# Stepwise mutation of an antibody Fv against a Streptomyces winged helix-turn-helix regulator

Target, a winged helix-turn-helix transcriptional regulator from Streptomyces (possibly a single domain of it): MAEYEWQRIARTVEEEIRSGRIPPGGALSSITRMAETYGVADRTIRRALRDLRERGLIETLPHKGSFVVDVLPPVDPPGSGVV

Starting antibody Fv: VH: EVQLVESGGGLVQPGGSLRLSCAASGFTFSEYLMNWVRQAPGKGLEWVGEIGDILDPDTTHYAESVKGRFTISRDDSKNSLYLQMNSLKTEDTAVYYCARDPEPLGPERRPYDDMDPWGQGTTVTVSS VL: DIVMTQTPLSLSVTPGQPASISCKSSQSLSDGDPITDLNWVLQKPGQSPQRLIYEASNRSSGVPDRFSGSGSGTDFTLKISRVEAEDVGVYYCMQSFRPSTFGQGTKLEIK

The two are predicted to dock like this:
Amino acid sequence: MAEYEWQRIARTVEEEIRSGRIPPGGALSSITRMAETYGVADRTIRRALRDLRERGLIETLPHKGSFVVDVLPPVDPPGSGVV
Amino acid sequence: EVQLVESGGGLVQPGGSLRLSCAASGFTFSEYLMNWVRQAPGKGLEWVGEIGDILDPDTTHYAESVKGRFTISRDDSKNSLYLQMNSLKTEDTAVYYCARDPEPLGPERRPYDDMDPWGQGTTVTVSS
Amino acid sequence: DIVMTQTPLSLSVTPGQPASISCKSSQSLSDGDPITDLNWVLQKPGQSPQRLIYEASNRSSGVPDRFSGSGSGTDFTLKISRVEAEDVGVYYCMQSFRPSTFGQGTKLEIK
């Protein structure tokens, strides 16, 4: 099954986080900037960010934005997250 | 239980000002984009404007009919949404509703209750 | 702004008969994926609005299965397979893909 745009964006951002291109404690770009970068509506970015927050990769601070957590959650165990 | 309660409506003369409030409860208010919607007597629903959630603070958008005259604000610590209406016109006469955007931002688990509540509304009458 | 155009603006339906309401948007309501931010909202007489359909085709909890939504891109339809007296009210399509906008409303009456 093909990915939705928000799923692809969430996966791409997770790759940047886990590779260290966005380091622990690092700030994510604004929703508007991300929407421009990925060529999507702001709502699509919000869906991706909601997924990343629910999975524990980022946290949101009121009036400051979204940041990569200090300790990243483990990737799925071998054979359990394969879809 | 998710609730939205609007208040602050009343009778005002053209050119006057009025401030509406919306008290929210039963959900994590800061995680939602919020809207003001109005309905003139005998007419349909008209979107008035929106204000962004915690990730997109102070970002507002307005219908052309109210741009420059209305200002939306929110106070997440009080679970409250506000509509400041200035330079009121007779065509602003309506019931005003606050409405929660259906897409939550954040880890809040969505229950199987899919109803997006609207408040009961507050009436604004602009008349000489 | 995305303009939402509903047709018809008024329906008079015999109980038990089907009804169909069309909604057209001036722009696509998705980023090319199947998620379409099109909602159908019902306002029953003397009540606040309530959402019936989200994402073009998903019924909200408690909405009878005689209501169905369909469409994508710019053309959307709400169907009621068998109209009942409790279905009286004004139906609006509403997009939430961009800053929200409503159609003009379709008043459903029983004849």

Residues are numbered sequentially along each chain, not by an antibody convention. All structures were computed, and each effect on binding reflects a prediction model's assessment of the interface rather than a measurement.

The site centred on an arginine-rich helical stretch of the target. In the starting model, heavy D101 formed a salt bridge with target R43, heavy D53 with target R46, heavy E103 with target R47 and R50, heavy E31 with target R53, and light D37 with target R47. On one flank, the light chain met target Y4, E5, V40, A41 and T44. On the other, heavy CDR-H2 lay against target I31, L49, T60 and P62.

## Step 1. Light D31E

The predicted effect of light D31E was negative. In CDR-L1, the original aspartate rested against target V40 and hydrogen-bonded to target T44 and the backbone of A41. With glutamate, the complex could not be modelled with confidence. Because the charge was preserved, the extra methylene probably carried the carboxylate beyond its hydrogen-bonding partners. The starting design was retained.

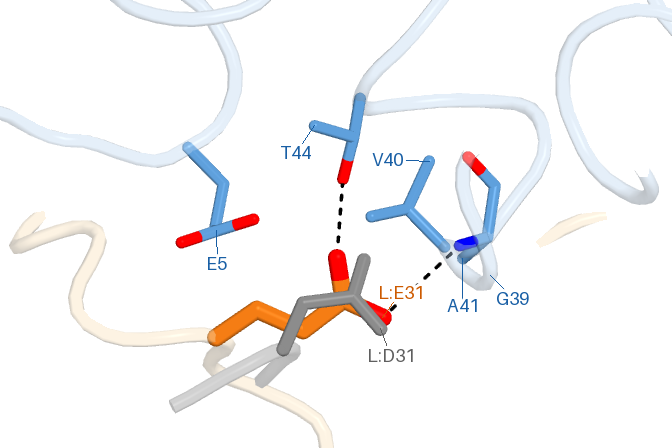
Light D31E near target V40, A41 and T44, with the old side chain in gray, the new one in orange and target residues in blue. Here and below, any dashes link polar atoms that lie close in one sampled model; the text counts only contacts that most of the models share.

## Step 2. Light D31F + light D37Q

Light D31F + light D37Q was predicted to be harmful and was dropped. Phenylalanine could not reproduce the side-chain hydrogen bonds of light D31, and neutral glutamine, also in CDR-L1, could not maintain the salt bridge from light D37 to target R47. No reliable binding geometry emerged, and the cost could not be divided between the two mutations.

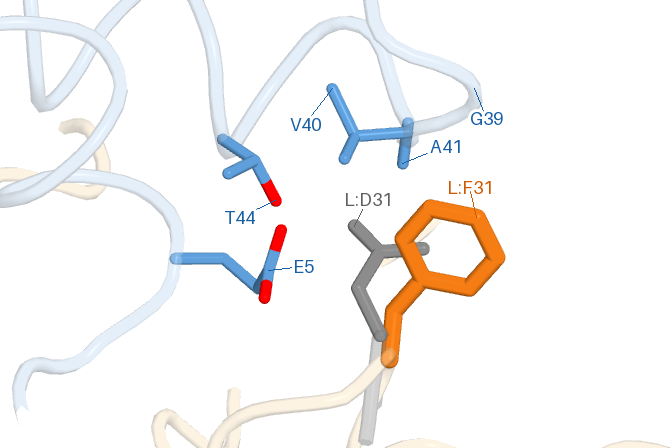
Light D31F near target V40, A41 and T44, with the variant superposed on the earlier design's pose.

## Step 3. Heavy P104Q + light D33W

Heavy P104Q + light D33W had a negative predicted effect and was not kept. Heavy P104, in CDR-H3, had made a backbone hydrogen bond to target R50. Light D33, in CDR-L1, had lain against target Y4 and E5 and hydrogen-bonded to the E5 backbone. The variant's placement was uncertain. Losing proline may have loosened CDR-H3, the bulky indole may have fitted poorly, or both.

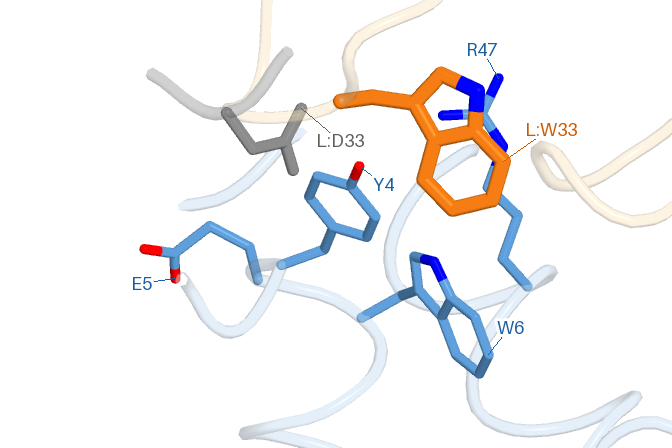
Light D33W with target Y4, E5, W6 and R47.

## Step 4. Light D31G

Light D31G was predicted to be harmful, so the aspartate stayed. Glycine removed the side chain that had engaged target V40, A41 and T44, and the model found no dependable arrangement of the complex. Since glycine adds no bulk, crowding alone was an unlikely explanation for the sensitivity of this position. The aspartate's own interactions appeared to matter.

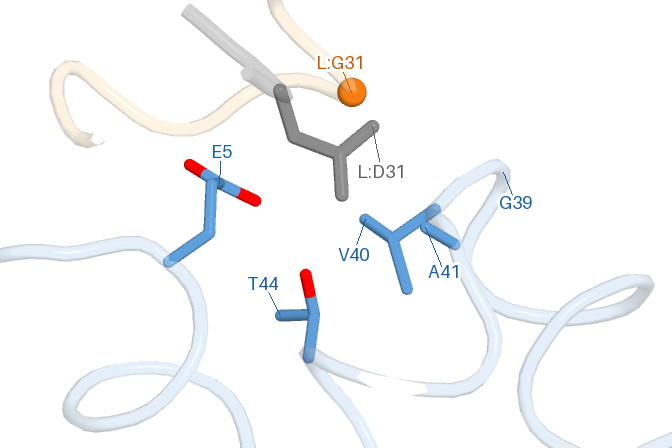
Light D31G beside target G39, V40, A41 and T44.

## Step 5. Light R98M

Light R98M was predicted to be harmless but offered no gain, and it was not carried forward. Arginine and methionine at this CDR-L3 position each only grazed target A41. Removing a positive charge might seem attractive against an arginine-rich site, but this residue was probably too peripheral for its charge to count.

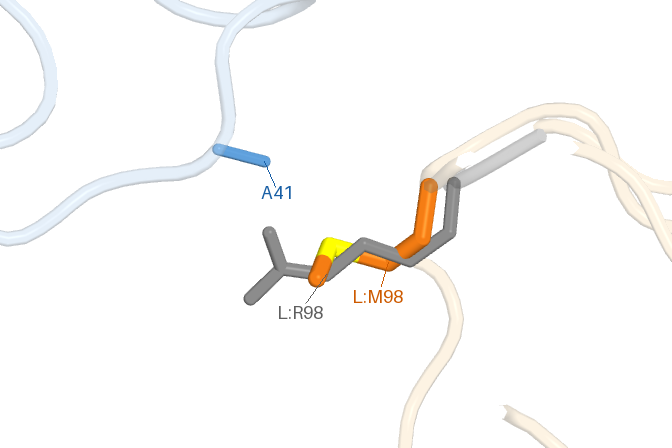
Light R98M next to target A41.

## Step 6. Light D31V

For light D31V, the predicted effect was negative, and the mutation was discarded. Valine could in principle pack against target V40, but its side chain cannot hydrogen-bond to target T44 or the A41 backbone as aspartate had. The modelled complex was too uncertain to supply new contacts. A side chain of roughly similar size seemed insufficient without the polar group.

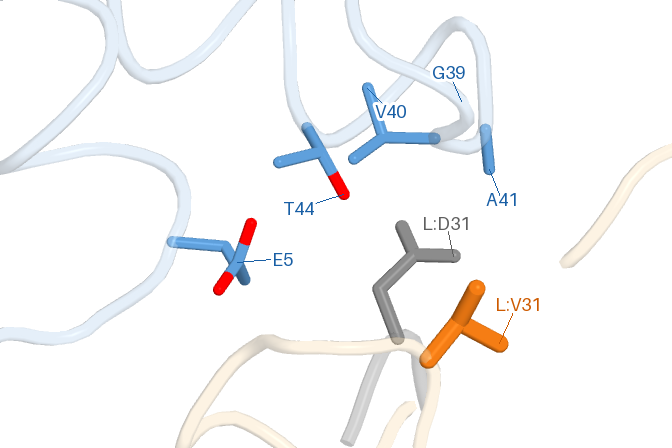
Light D31V near target V40, A41 and T44, with the variant overlaid on the earlier design's pose.

## Step 7. Heavy I54L

The predicted effect of heavy I54L was neutral, leaving the starting design in place. Isoleucine in CDR-H2 had leaned on target P62, whereas leucine leaned on target T60. Moving the branch point of the side chain apparently exchanged one small packing contact for another of similar value.

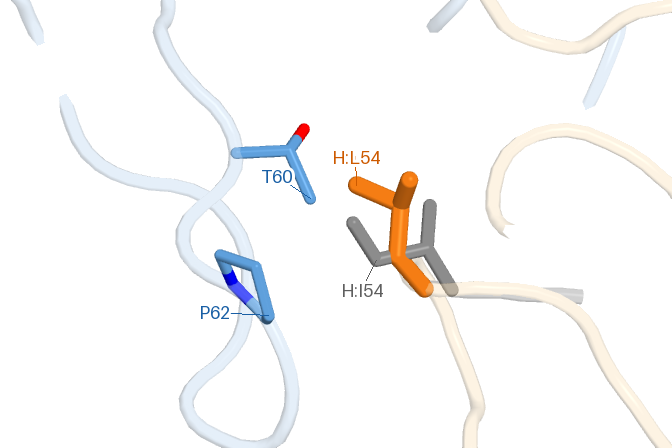
Heavy I54L with target T60 and P62.

## Step 8. Heavy D53Y + light S96T

Heavy D53Y + light S96T was predicted to be harmless, without being adopted. In CDR-H2, the salt bridge from heavy D53 to target R46 disappeared, and tyrosine found no consistent partner. Heavy L55 also lost its contact with target L49. In CDR-L3, threonine preserved the backbone hydrogen bond that light S96 had made to target R43. The contacts did not explain why the losses carried no net cost.

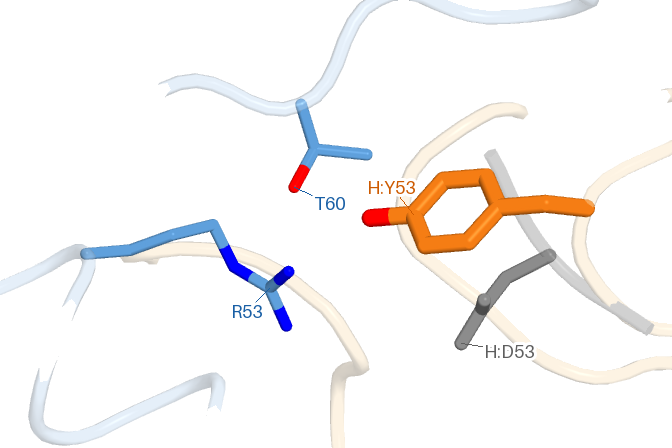
Heavy D53Y near target R53 and T60, with the old binder superposed on the new pose.

## Step 9. Light D31I

Light D31I was predicted to be harmful and was set aside. Isoleucine offered more hydrophobic surface than valine, but likewise nothing to replace the hydrogen bonds to target A41 and T44, and the Fv could not be placed reliably. Taken together, the substitutions suggested a need for a short hydrogen-bond acceptor here, near the start of the target helix, where exposed backbone amides often favor aspartate.

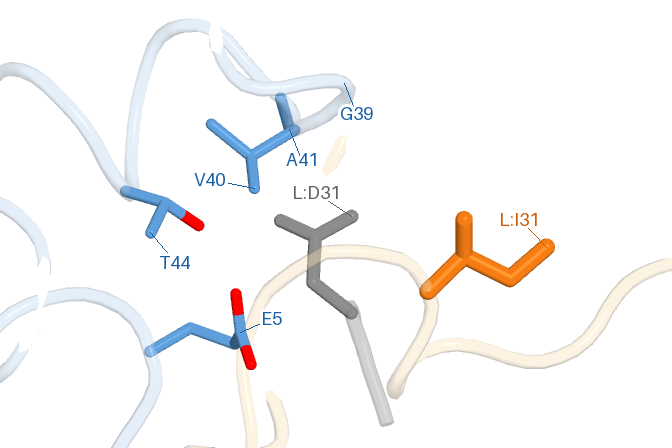
Light D31I beside target V40, A41 and T44, with the variant placed on the earlier design's pose.

## Step 10. Light D33Y + light P34L

The predicted effect of light D33Y + light P34L was negative, and neither mutation was kept. Both original CDR-L1 residues had touched target Y4, and light D33 had also bonded to the backbone of target E5. The variant gave no trustworthy pose. Removing a carboxylate and a rigid proline together may have reshaped the loop that also carried light D31.

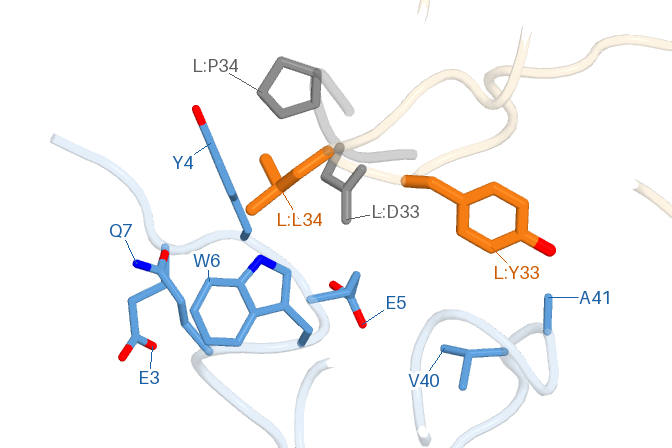
Light D33Y + light P34L near target Y4, E5 and W6, with the variant overlaid on the earlier design's pose.

## Step 11. Heavy P104Y + light F97V

Heavy P104Y + light F97V was predicted to be harmful, so the starting design remained the best design so far. The pair replaced the CDR-H3 proline whose backbone bonded to target R50 and shrank the CDR-L3 side chain covering target A41. New contacts could not be assigned with confidence. Both variants lacking heavy P104 had fared worse, but each carried another mutation, leaving the proline's importance unproven.

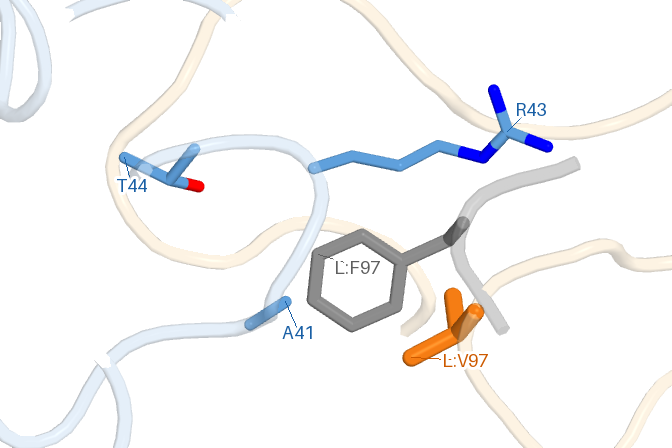
Light F97V with target A41, R43 and T44.

## Step 12. Heavy D101E

Heavy D101E had a neutral predicted effect and was not retained. Either acid at this CDR-H3 position formed a salt bridge with target R43. Elsewhere, target R50 gained salt bridges with heavy E31 and D53 and a backbone hydrogen bond with heavy E31, while heavy L55 lost contact with target T60. The lengthening disfavored at light D31 was tolerated here, perhaps because a flexible arginine partner can adjust more readily than a backbone amide.

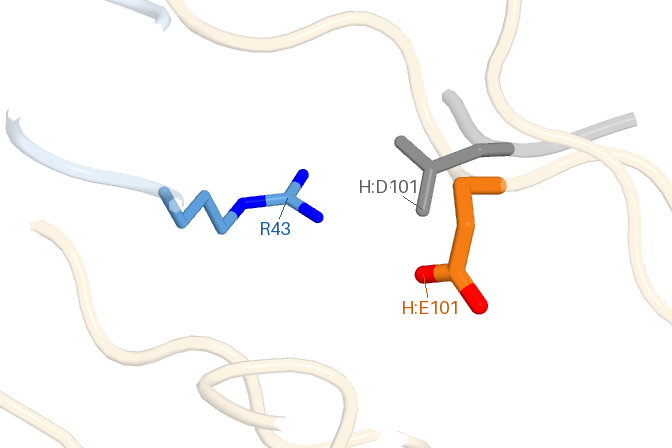
Heavy D101E next to target R43.

## Step 13. Heavy L55F + light I35F

The predicted effect of heavy L55F + light I35F was strongly positive, and this variant became the best design so far. In CDR-H2, leucine had packed against target I31, L49 and T60. Phenylalanine kept target L49 and T60, left I31, and reached R50 and R53. An aromatic ring plausibly suited this patch because it can lie against both aliphatic groups and arginine side chains. In CDR-L1, light F35 contacted target Y4, as isoleucine had.

Target R50 lost its salt bridge with heavy E103 but gained bridges with heavy E31 and D53, plus a backbone hydrogen bond with heavy E31. The same gains had accompanied a neutral result in step 12, which pointed toward aromatic packing as the source of the benefit. Neither phenylalanine was tested alone.

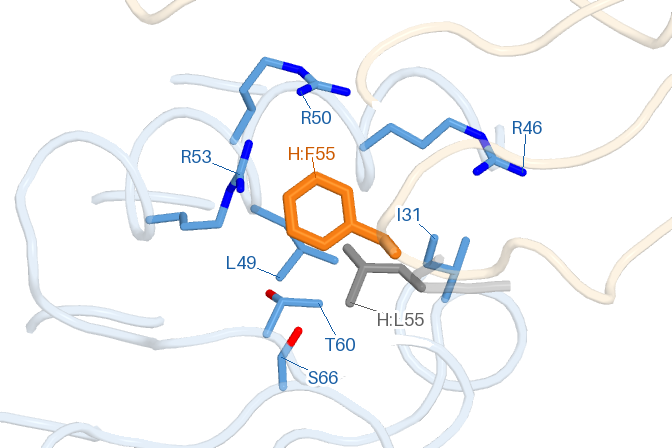
Heavy L55F among target I31, L49, R50, R53 and T60.

## Step 14. Heavy E103Y

Heavy E103Y was predicted to be helpful and was carried forward with both phenylalanines. In the step 13 design, this CDR-H3 glutamate had packed against target R43 and R47 and formed salt bridges with them. Tyrosine instead lay against target R50 and hydrogen-bonded to it. Meanwhile, light D37 gained packing and a salt bridge with target R43, and heavy D53 gained packing with target R46. The glutamate's charge may have been dispensable because another acid could serve the same arginines.

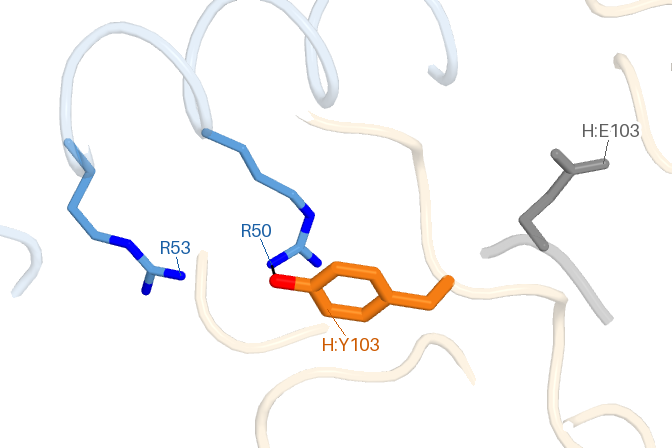
Heavy E103Y near target R50 and R53, with the old binder overlaid on the new pose.

## Step 15. Heavy Y103L

Heavy Y103L had a positive predicted effect and gave the new best design so far. Leucine gave up tyrosine's hydrogen bond and packing with target R50, making only marginal contact with target R43 and R50. The backbone hydrogen bond from light S96 to target R43 was also lost. These contacts did not account for the improvement. One possibility was that heavy position 103 mattered more for the shape of CDR-H3 than for direct recognition.

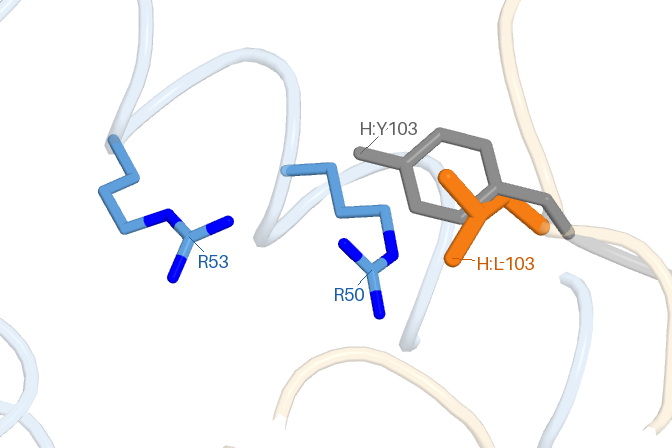
Heavy Y103L with target R50 and R53.

## Step 16. Light D33M

Light D33M was predicted to be very harmful relative to the step 15 design, which was retained. By this stage, light D33 formed a salt bridge with target R47 in place of its initial contacts with target Y4 and E5. Uncharged methionine could not sustain that pairing, and the model no longer settled on a credible complex. This single mutation supported what the paired changes in steps 3 and 10 had only suggested: the position favored aspartate over larger, neutral side chains.

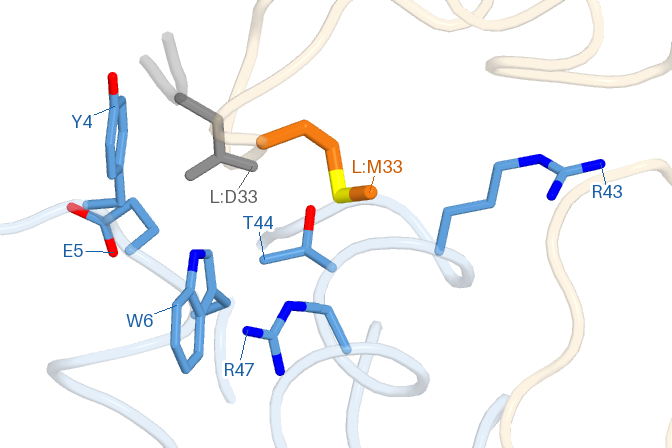
Light D33M near target Y4, E5, R43 and R47.

## Step 17. Heavy E31Y

For heavy E31Y, the predicted effect was strongly negative, and glutamate was kept. This CDR-H1 residue had formed salt bridges with target R50 and R53, along with a backbone hydrogen bond to R50. With tyrosine, the binding mode was uncertain. Although heavy F55 packed against the same arginines, a ring at heavy position 31 apparently could not stand in for the charge pairing.

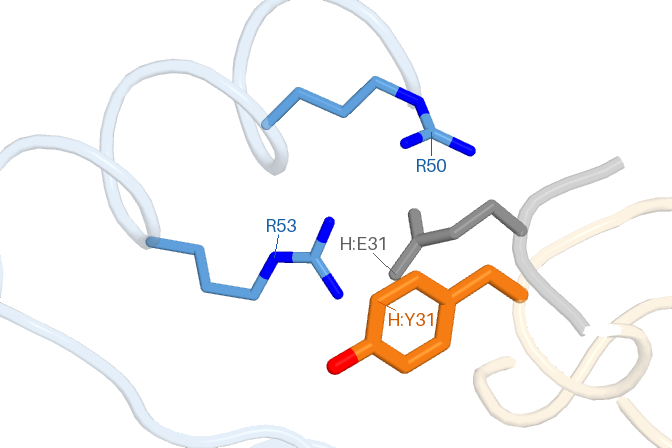
Heavy E31Y beside target R50 and R53, with the variant superposed on the earlier design's pose.

## Step 18. Heavy P102Y

Heavy P102Y was predicted to be harmful and was not adopted. The CDR-H3 proline had made a backbone hydrogen bond to target R43, which tyrosine merely brushed. Heavy P104 lost its packing against target R43 and R46, and heavy L105 lost a backbone hydrogen bond to target R47, although light F35 regained contact with target Y4. The spread of losses along the loop suggested that the proline had held its neighbors in position.

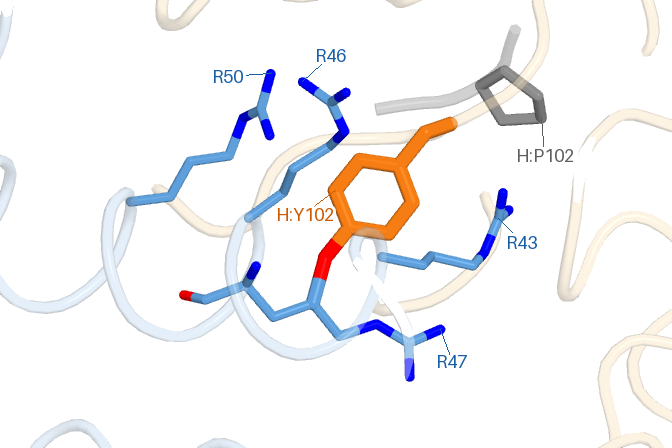
Heavy P102Y with target R43, R46, R47 and R50.

## The final design

The best design overall came from step 15 and carried heavy L55F + heavy E103L + light I35F. Its interface was modelled with confidence, and the combined predicted effect relative to the start was strongly positive.

Final antibody Fv: VH: EVQLVESGGGLVQPGGSLRLSCAASGFTFSEYLMNWVRQAPGKGLEWVGEIGDIFDPDTTHYAESVKGRFTISRDDSKNSLYLQMNSLKTEDTAVYYCARDPLPLGPERRPYDDMDPWGQGTTVTVSS VL: DIVMTQTPLSLSVTPGQPASISCKSSQSLSDGDPFTDLNWVLQKPGQSPQRLIYEASNRSSGVPDRFSGSGSGTDFTLKISRVEAEDVGVYYCMQSFRPSTFGQGTKLEIK

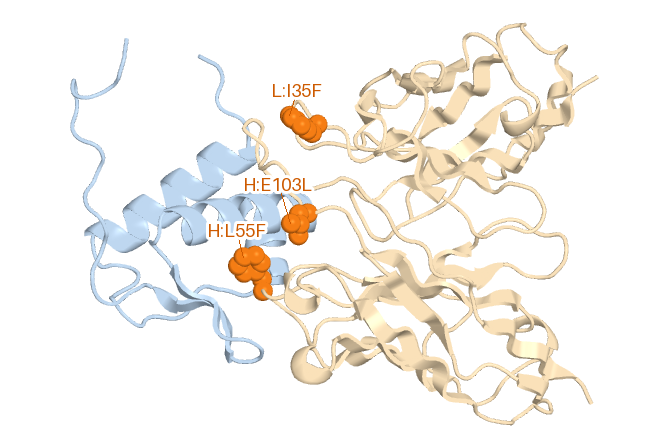
The whole final complex, with the target in pale blue, the binder in pale orange and the side chains that differ from the start as orange spheres.

## What the predictions favored against this target

The predictions favored well-placed acids facing the target's arginines. The clearest cases were heavy E31, paired with target R50 and R53, and light D33, paired with target R47. Light D37 bridged target R43 and R47, and heavy D53 bridged target R46 and R50, but neither was mutated alone, and an early variant lacking heavy D53 was tolerated. At target A41 and T44, light D31 was preferred to every replacement tried, including glutamate.

Around these acids, the predictions favored phenylalanines at heavy 55 and light 35, introduced together. In the final model, heavy F55 covered target L49, R50, R53 and T60, while light P34 and F97 packed against target Y4 and A41, respectively. In CDR-H3, heavy P102 and P104 lay along the arginine-rich helix, and heavy position 103 favored leucine over tyrosine and tyrosine over glutamate, so a salt bridge was not always worth keeping.

The predictions argued against lengthening or removing the side chain of light D31 or making it hydrophobic, against exchanging light D33 or heavy E31 for bulky neutral residues, and against replacing loop prolines, most directly heavy P102. Heavy I54, heavy D101 and light R98 each accepted the substitution tried, with no predicted gain in binding.